The target was a FlgN family protein from Anaerovibrio.

Target sequence: MKDIIDILRQQLVLLRRLLELAKAQQEKLVQTDAEAARKLSAEMEPLMIDIGSLDKRKDEIMAENHIRNLSEWLEDQSNSPDKVVLHTLLIKQDKILQELKDVNSRNMQFLDRHSKFIDYSINVMTQTSAGVTYGTPGDNGGMPVQGRKMFDTGV

Starting minibinder sequence: MSKRLKKRYKRMQEVVERLEEAGNLELAEEAEEVNEIIFDVDKHNEKQQKLINKMLGIEDEEDE

All structures and binding outcomes described here came from prediction, and none was measured.

The first mutant, R8E/L19Y/E30L, was compared with the starting design, which served as the reference until a better one replaced it. Binder Arg8 had formed a salt bridge with target Asp112 and lain against Ser115, while binder Leu19 and Glu30 had touched target Ile122 and Phe151, respectively. Binding was predicted to stay about the same, and the swaps were dropped. In a shifted pose, Glu8 sat near the like charge of target Asp112 but hydrogen-bonded to His114, Tyr19 stayed on target Ile122, and Leu30 met target Ile122 and Met125. Binder Arg4 took over the bridge to Asp112 as the links to target Asp119 and Asn123 disappeared, so gains and losses may have cancelled.

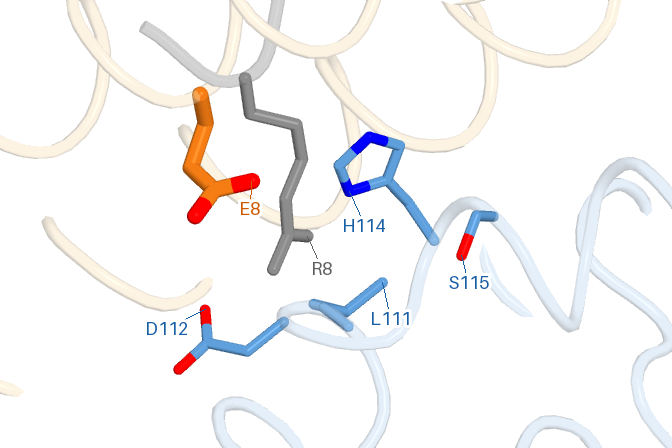
The R8E swap beside target Asp112, His114 and Ser115, with the old side chain in gray, the new one in orange and target residues in blue. Only one of the repeated predictions is pictured each time, with dashes for its possible hydrogen bonds; the text counts only contacts that most of the models share.

I38H/V41I/Q48L altered the binder's second helix. Ile38 had packed against target Leu111 and Ser115, Val41 against target Ala37, Arg38 and Leu111, and Gln48 against target Met48 and Asn104. This mutant too was predicted to leave binding essentially unchanged and was not kept. His38 lay against target Leu111 and His114, Ile41 retained the valine's partners, and Leu48 additionally reached target Leu18, while binder Glu30 left target Phe151. These positions appeared to accommodate uncharged replacements.

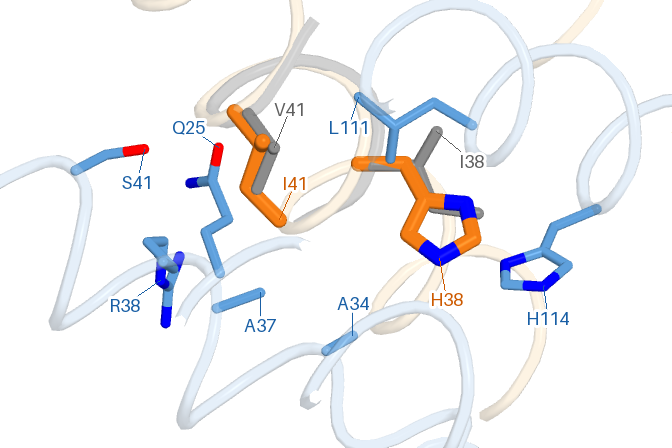
V41I and I38H among target Ala37, Arg38, Leu111 and His114.

In the first helix, V15S replaced a valine that had rested on target Ile122. The swap was predicted to boost binding, and the mutant became the reference. Ser15 still touched Ile122 and added a hydrogen bond to target Asp119. A small hydroxyl-bearing side chain probably suited this spot because it could serve a carboxylate while fitting beside a hydrophobic neighbour.

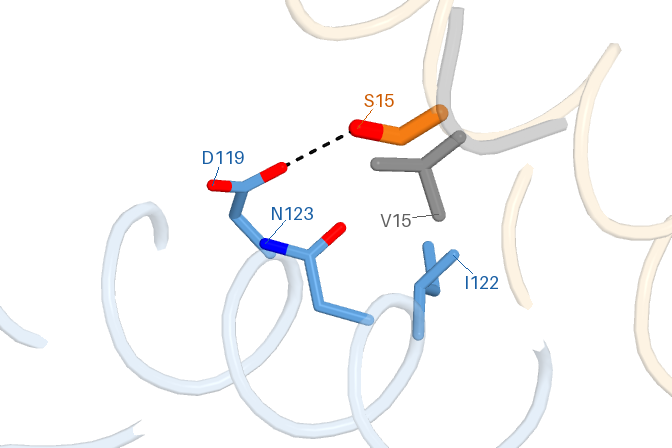
V15S with target Asp119, Ile122 and Asn123.

N24E/I38E/V41I combined a loop swap with two in the second helix. In the reference, binder Asn24 only grazed target Met125, Ile38 lay against target His114, and Val41 sat among target Ala37, Arg38 and Leu111. The combination was predicted to diminish binding sharply and was discarded. No reliable pose emerged, so new contacts could not be assigned. Since Ile41 had already been tolerated, the added negative charges were the likelier cause.

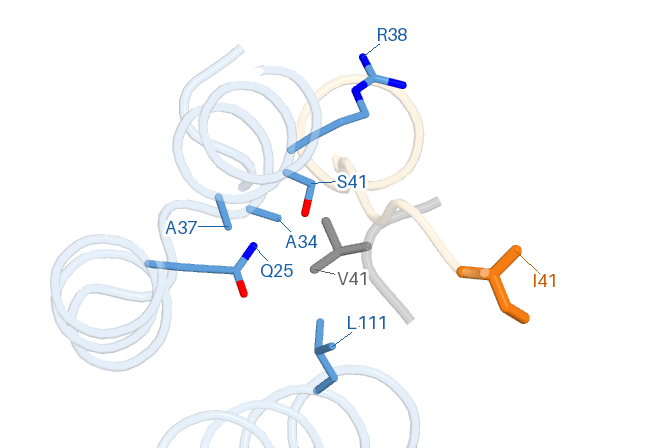
V41I overlaid on the reference pose, near target Ala37, Arg38 and Leu111.

I38E was then made alone, exchanging the isoleucine on target His114 for glutamate. A large loss of binding was predicted, again without a dependable pose, and the reference stood. This swap was thus sufficient to account for the preceding result. Given that histidine had been accepted here, the likely problem was the cost of stripping water from a carboxylate at a largely nonpolar part of the interface.

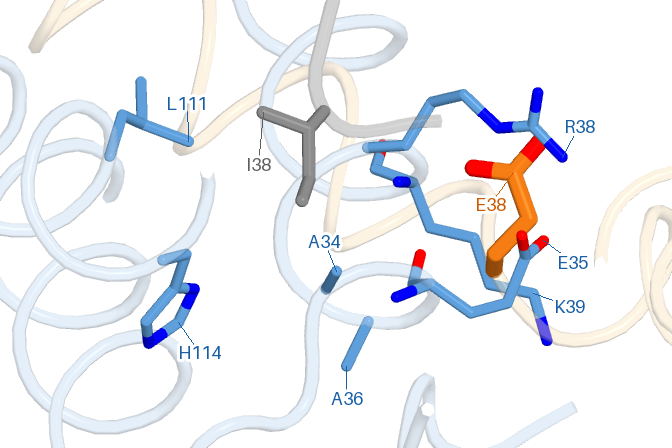
I38E overlaid on the reference pose, with target Ala34, Glu35, Arg38, Leu111 and His114.

In R11I/V41I/Q48L, the binder gave up Arg11, a salt-bridge partner of target Asp119, and Val41, which touched target Ala37, Arg38 and Leu111. It also lost Gln48, which lay on target Met48 and hydrogen-bonded to Asn104. The prediction showed no real change in binding, and the mutant was set aside. Ile11 scarcely reached Asp119, while Ile41 gained target Ala34 and Leu48 gained target Leu18. Binder Leu27 found target Phe151, but contacts with target Ile118, His114 and Asp55 lapsed. The added packing may simply have offset these losses.

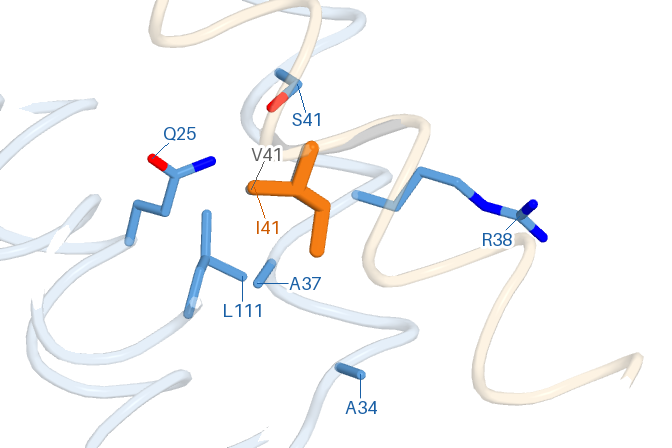
V41I beside target Ala34, Ala37, Arg38 and Leu111.

Q48L by itself removed the glutamine that packed on target Met48 and Asn104 and hydrogen-bonded to the latter. Predicted binding held steady, so the reference was retained. Leu48 touched both former partners as well as target Leu18. Trading a hydrogen bond for hydrophobic contact seemed an even exchange in this partly polar site.

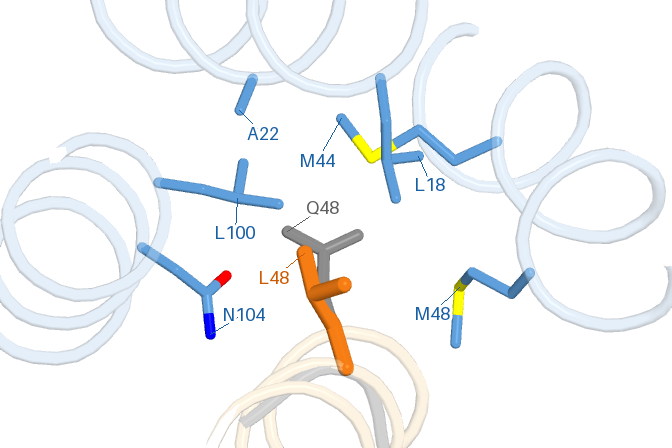
Q48L among target Leu18, Met44, Met48, Leu100 and Asn104.

R4K/L51H/L56Y changed residues near both ends of the binder. Arg4 had just brushed target Met108, whereas Leu51 had packed against target Met48 and Ile51, and Leu56 against target Leu97 and Gln98. These swaps were predicted to diminish binding greatly and were not carried forward. Lys4 made no lasting contact, His51 kept only target Met48, and Tyr56 lay on target Asp94 and Gln98 instead of Leu97. Binder His44 gained hydrogen bonding to target Ser41 but left Met48, and binder Gln49 lost its bond to target Ser105. More polar rings probably fitted this hydrophobic patch less well than leucines, although no single swap could be blamed.

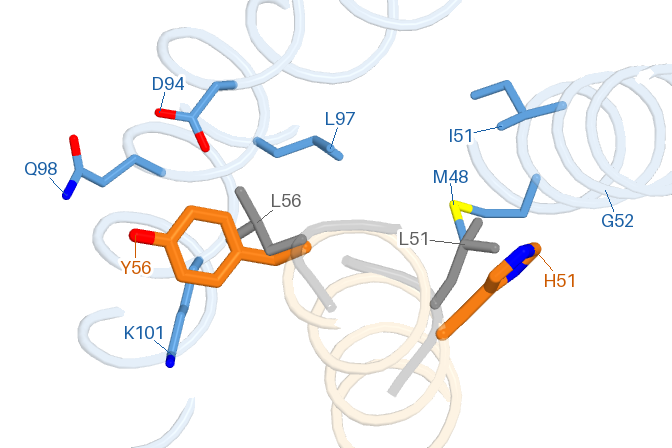
L56Y and L51H with target Met48, Ile51, Asp94, Leu97 and Gln98.

R8L/R11I/Q48L replaced binder Arg8 and Arg11, which formed salt bridges with target Asp112 and Asp119, respectively, together with Gln48, the hydrogen-bond partner of target Asn104. The mutant was predicted to boost binding and became the new reference, with Ser15 retained. Leu8 lightly touched target Ser115, Ile11 packed against target Asp119, and Leu48 contacted target Leu18, Met48 and Asn104, while binder Met55 left target Asp55. Exposed salt bridges often contribute little, which may be why these could be spared. The contacts did not clearly explain the gain, however. Q48L alone had been neutral, and neither arginine swap was isolated.

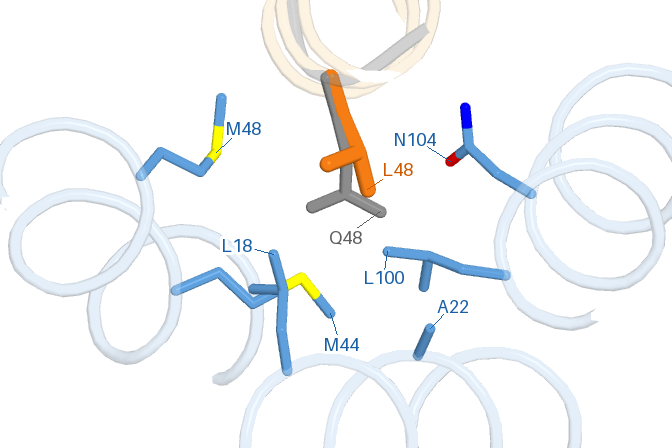
Q48L beside target Leu18, Met48 and Asn104.

I38E was introduced into this new reference, where binder Ile38 still rested on target His114. Once more it was predicted to diminish binding severely, and it was rejected. No convincing pose was found, suggesting that the recent swaps had done nothing to make a carboxylate acceptable here.

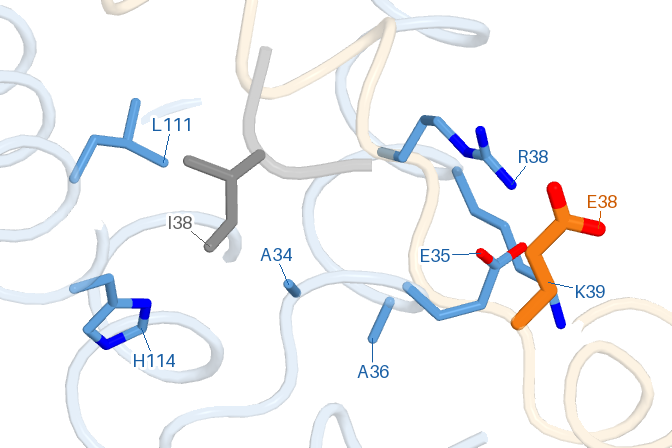
I38E overlaid on the reference pose, near target Ala34, Glu35, Leu111 and His114.

R18K kept the positive charge of a binder arginine that formed a salt bridge with target Asp119 and a hydrogen bond with Asn123. The swap was predicted to diminish binding, so the arginine stayed. Lys18 held only Asn123, and binder Leu27 and Glu30 lost their contacts with the target loop at Lys149 and Met150. Binder Arg4 gained a bridge to target Asp112, but binder Asp42 also came near that like charge. Arginine's broad guanidinium group could probably span two partners where lysine's single amine could not.

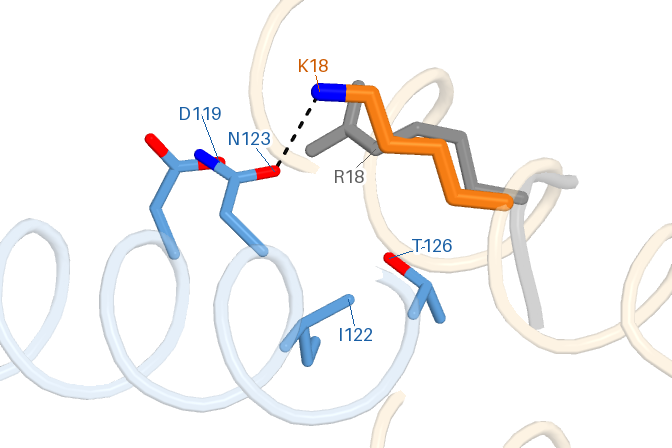
R18K with target Asp119, Ile122, Asn123 and Thr126.

I38E/V41I/Q49E altered binder Ile38, on target His114, and Val41, on target Ala37, Arg38 and Leu111, along with Gln49, which hydrogen-bonded to target Asn104 and Ser105. Predicted binding fell steeply, and the mutant was abandoned. It yielded no trustworthy pose. Because I38E had done the same alone, the result revealed little about glutamate at position 49.

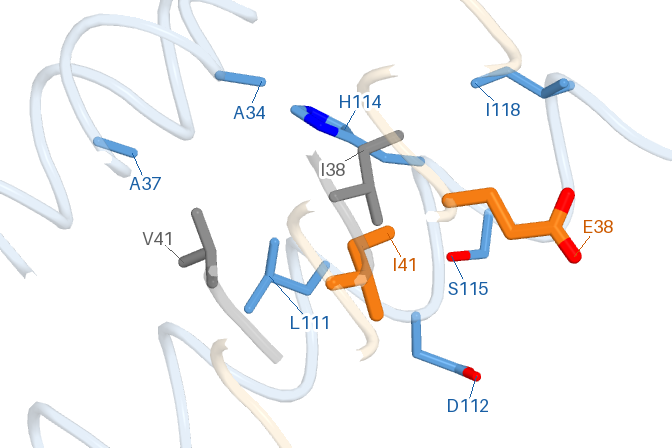
V41I and I38E overlaid on the reference pose, with target Ala37, Leu111, Asp112 and His114.

In N24E/V41I/H44K, the outgoing Asn24 had no stable target contact, and Val41 had its usual partners, target Ala37, Arg38 and Leu111. Binder His44 had lain against target Ser41, Met44 and Met48 and hydrogen-bonded to Glu45. Binding was predicted to be much as before, and the reference was unchanged. Glu24 remained free and Ile41 kept the valine's contacts, while Lys44 stayed on Ser41 and formed a salt bridge with Glu45 but left both methionines. Binder contacts with target Lys149 and Met150 gave way to others with target Gly147 and Leu111, apparently to no net benefit.

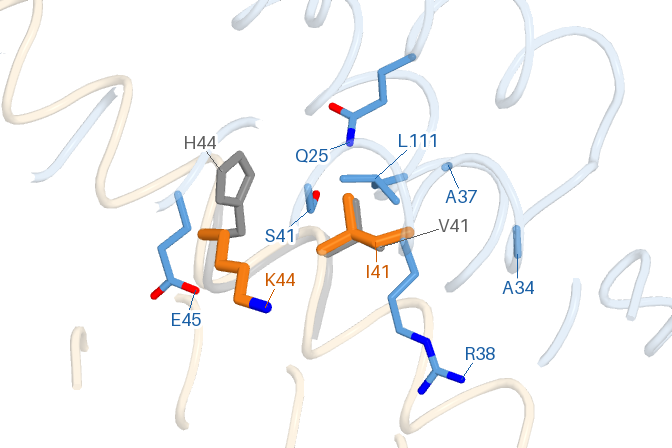
V41I and H44K among target Ala37, Arg38, Ser41, Glu45 and Leu111.

H44K alone removed the same histidine from target Ser41, Met44, Glu45 and Met48. It was predicted neither to boost nor to diminish binding appreciably and was not adopted. Lys44 touched Ser41 and bridged to Glu45, but binder Lys47 lost its own bridge to that glutamate. The new lysine seemed merely to take over a charge pairing that the binder already had.

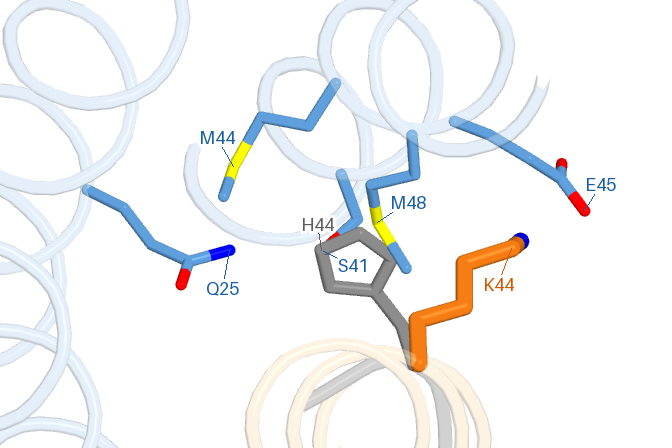
H44K beside target Ser41, Met44, Glu45 and Met48.

N24E, also made singly, changed the binder loop asparagine that had no persistent partner on the target. Predicted binding was essentially unaffected, and the swap was left out. Glu24 likewise made no steady contact, so its charge was probably accommodated by the surrounding water.

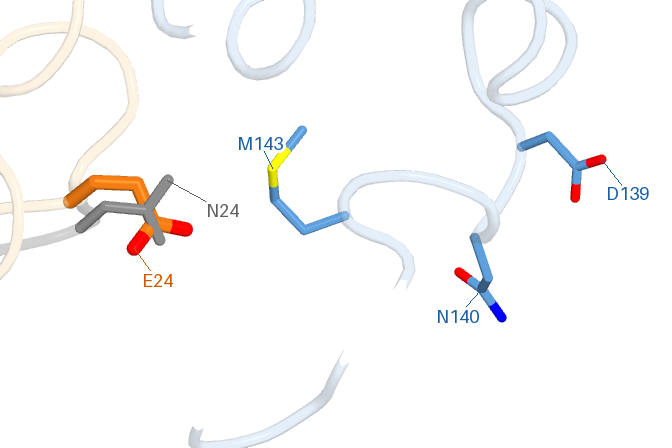
N24E with target Asp139, Asn140 and Met143.

I38D put aspartate in place of the binder isoleucine that packed against target His114. It was predicted to diminish binding drastically and was discarded. As with glutamate, no credible pose was obtained. That both acids behaved alike pointed to negative charge, more than side-chain length, as the difficulty.

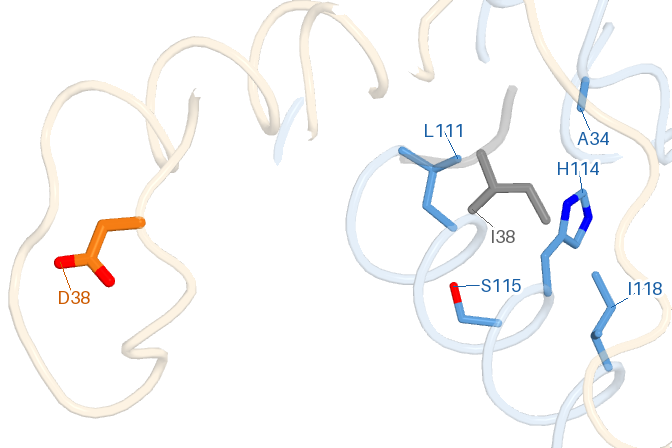
I38D overlaid on the reference pose, near target Leu111, His114, Ser115 and Ile118.

L8H replaced a binder leucine that made only glancing contact with target Ser115. Weaker binding was predicted, and the leucine was kept. His8 packed against target Asp112 and hydrogen-bonded to it, and binder Arg4 engaged target Met108 and Asp112. However, binder Ser15 lost target Asp119 and Ile122, and binder Leu27 lost target Met150. The new contacts near the start of the first helix may have come at the expense of more useful ones farther along.

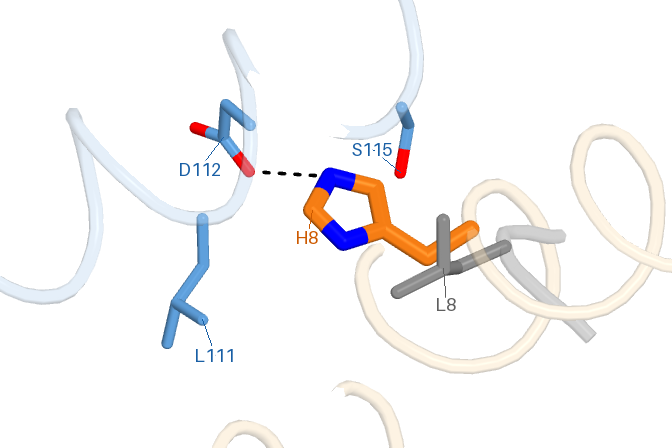
L8H beside target Leu111, Asp112 and Ser115.

The best design overall was therefore R8L/R11I/V15S/Q48L. It had a confidently modelled interface and was predicted to bind far better than the starting design.

Final minibinder sequence: MSKRLKKLYKIMQESVERLEEAGNLELAEEAEEVNEIIFDVDKHNEKLQKLINKMLGIEDEEDE

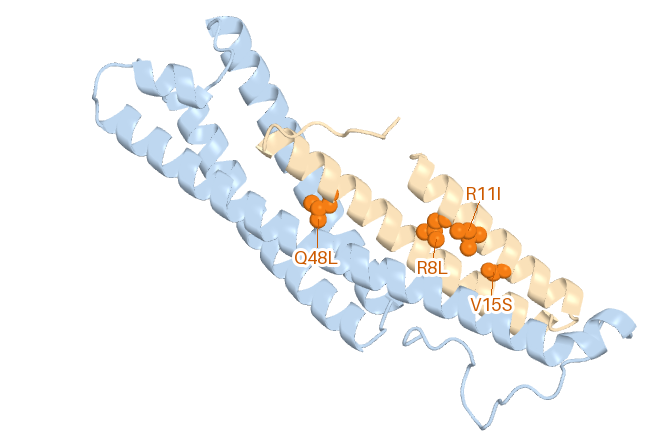
The whole final complex, with the target in pale blue, the binder in pale orange and side chains that differ from the start as orange spheres.

On the binder's first helix, the predictions favored serine at position 15, beside target Asp119 and Ile122, and arginine over lysine at 18, where it spanned target Asp119 and Asn123. Leu8 and Ile11 were favored as part of a combination with Leu48, and leucine was preferred to histidine at 8. Along the second helix, they favored an uncharged residue at 38 and, less certainly, leucines at 51 and 56 against target Met48, Ile51 and Leu97. There was latitude for valine or isoleucine at 41, histidine or lysine at 44, and glutamine or leucine at 48, as well as for glutamate at loop position 24.

Other parts of the modelled interface were never varied alone or at all. These included hydrophobic packing by binder Val34, Ile37, Ile52 and Met55, hydrogen bonds from binder Asn45, Gln49 and Asn53, and salt bridges from binder Asp40, Lys47 and Lys54. Overall, the predictions favored preserving the second helix's nonpolar contacts and matching polar groups closely to target Asp119. They disfavored the combination that put polar rings at 51 and 56 and, most consistently, any acidic side chain at position 38.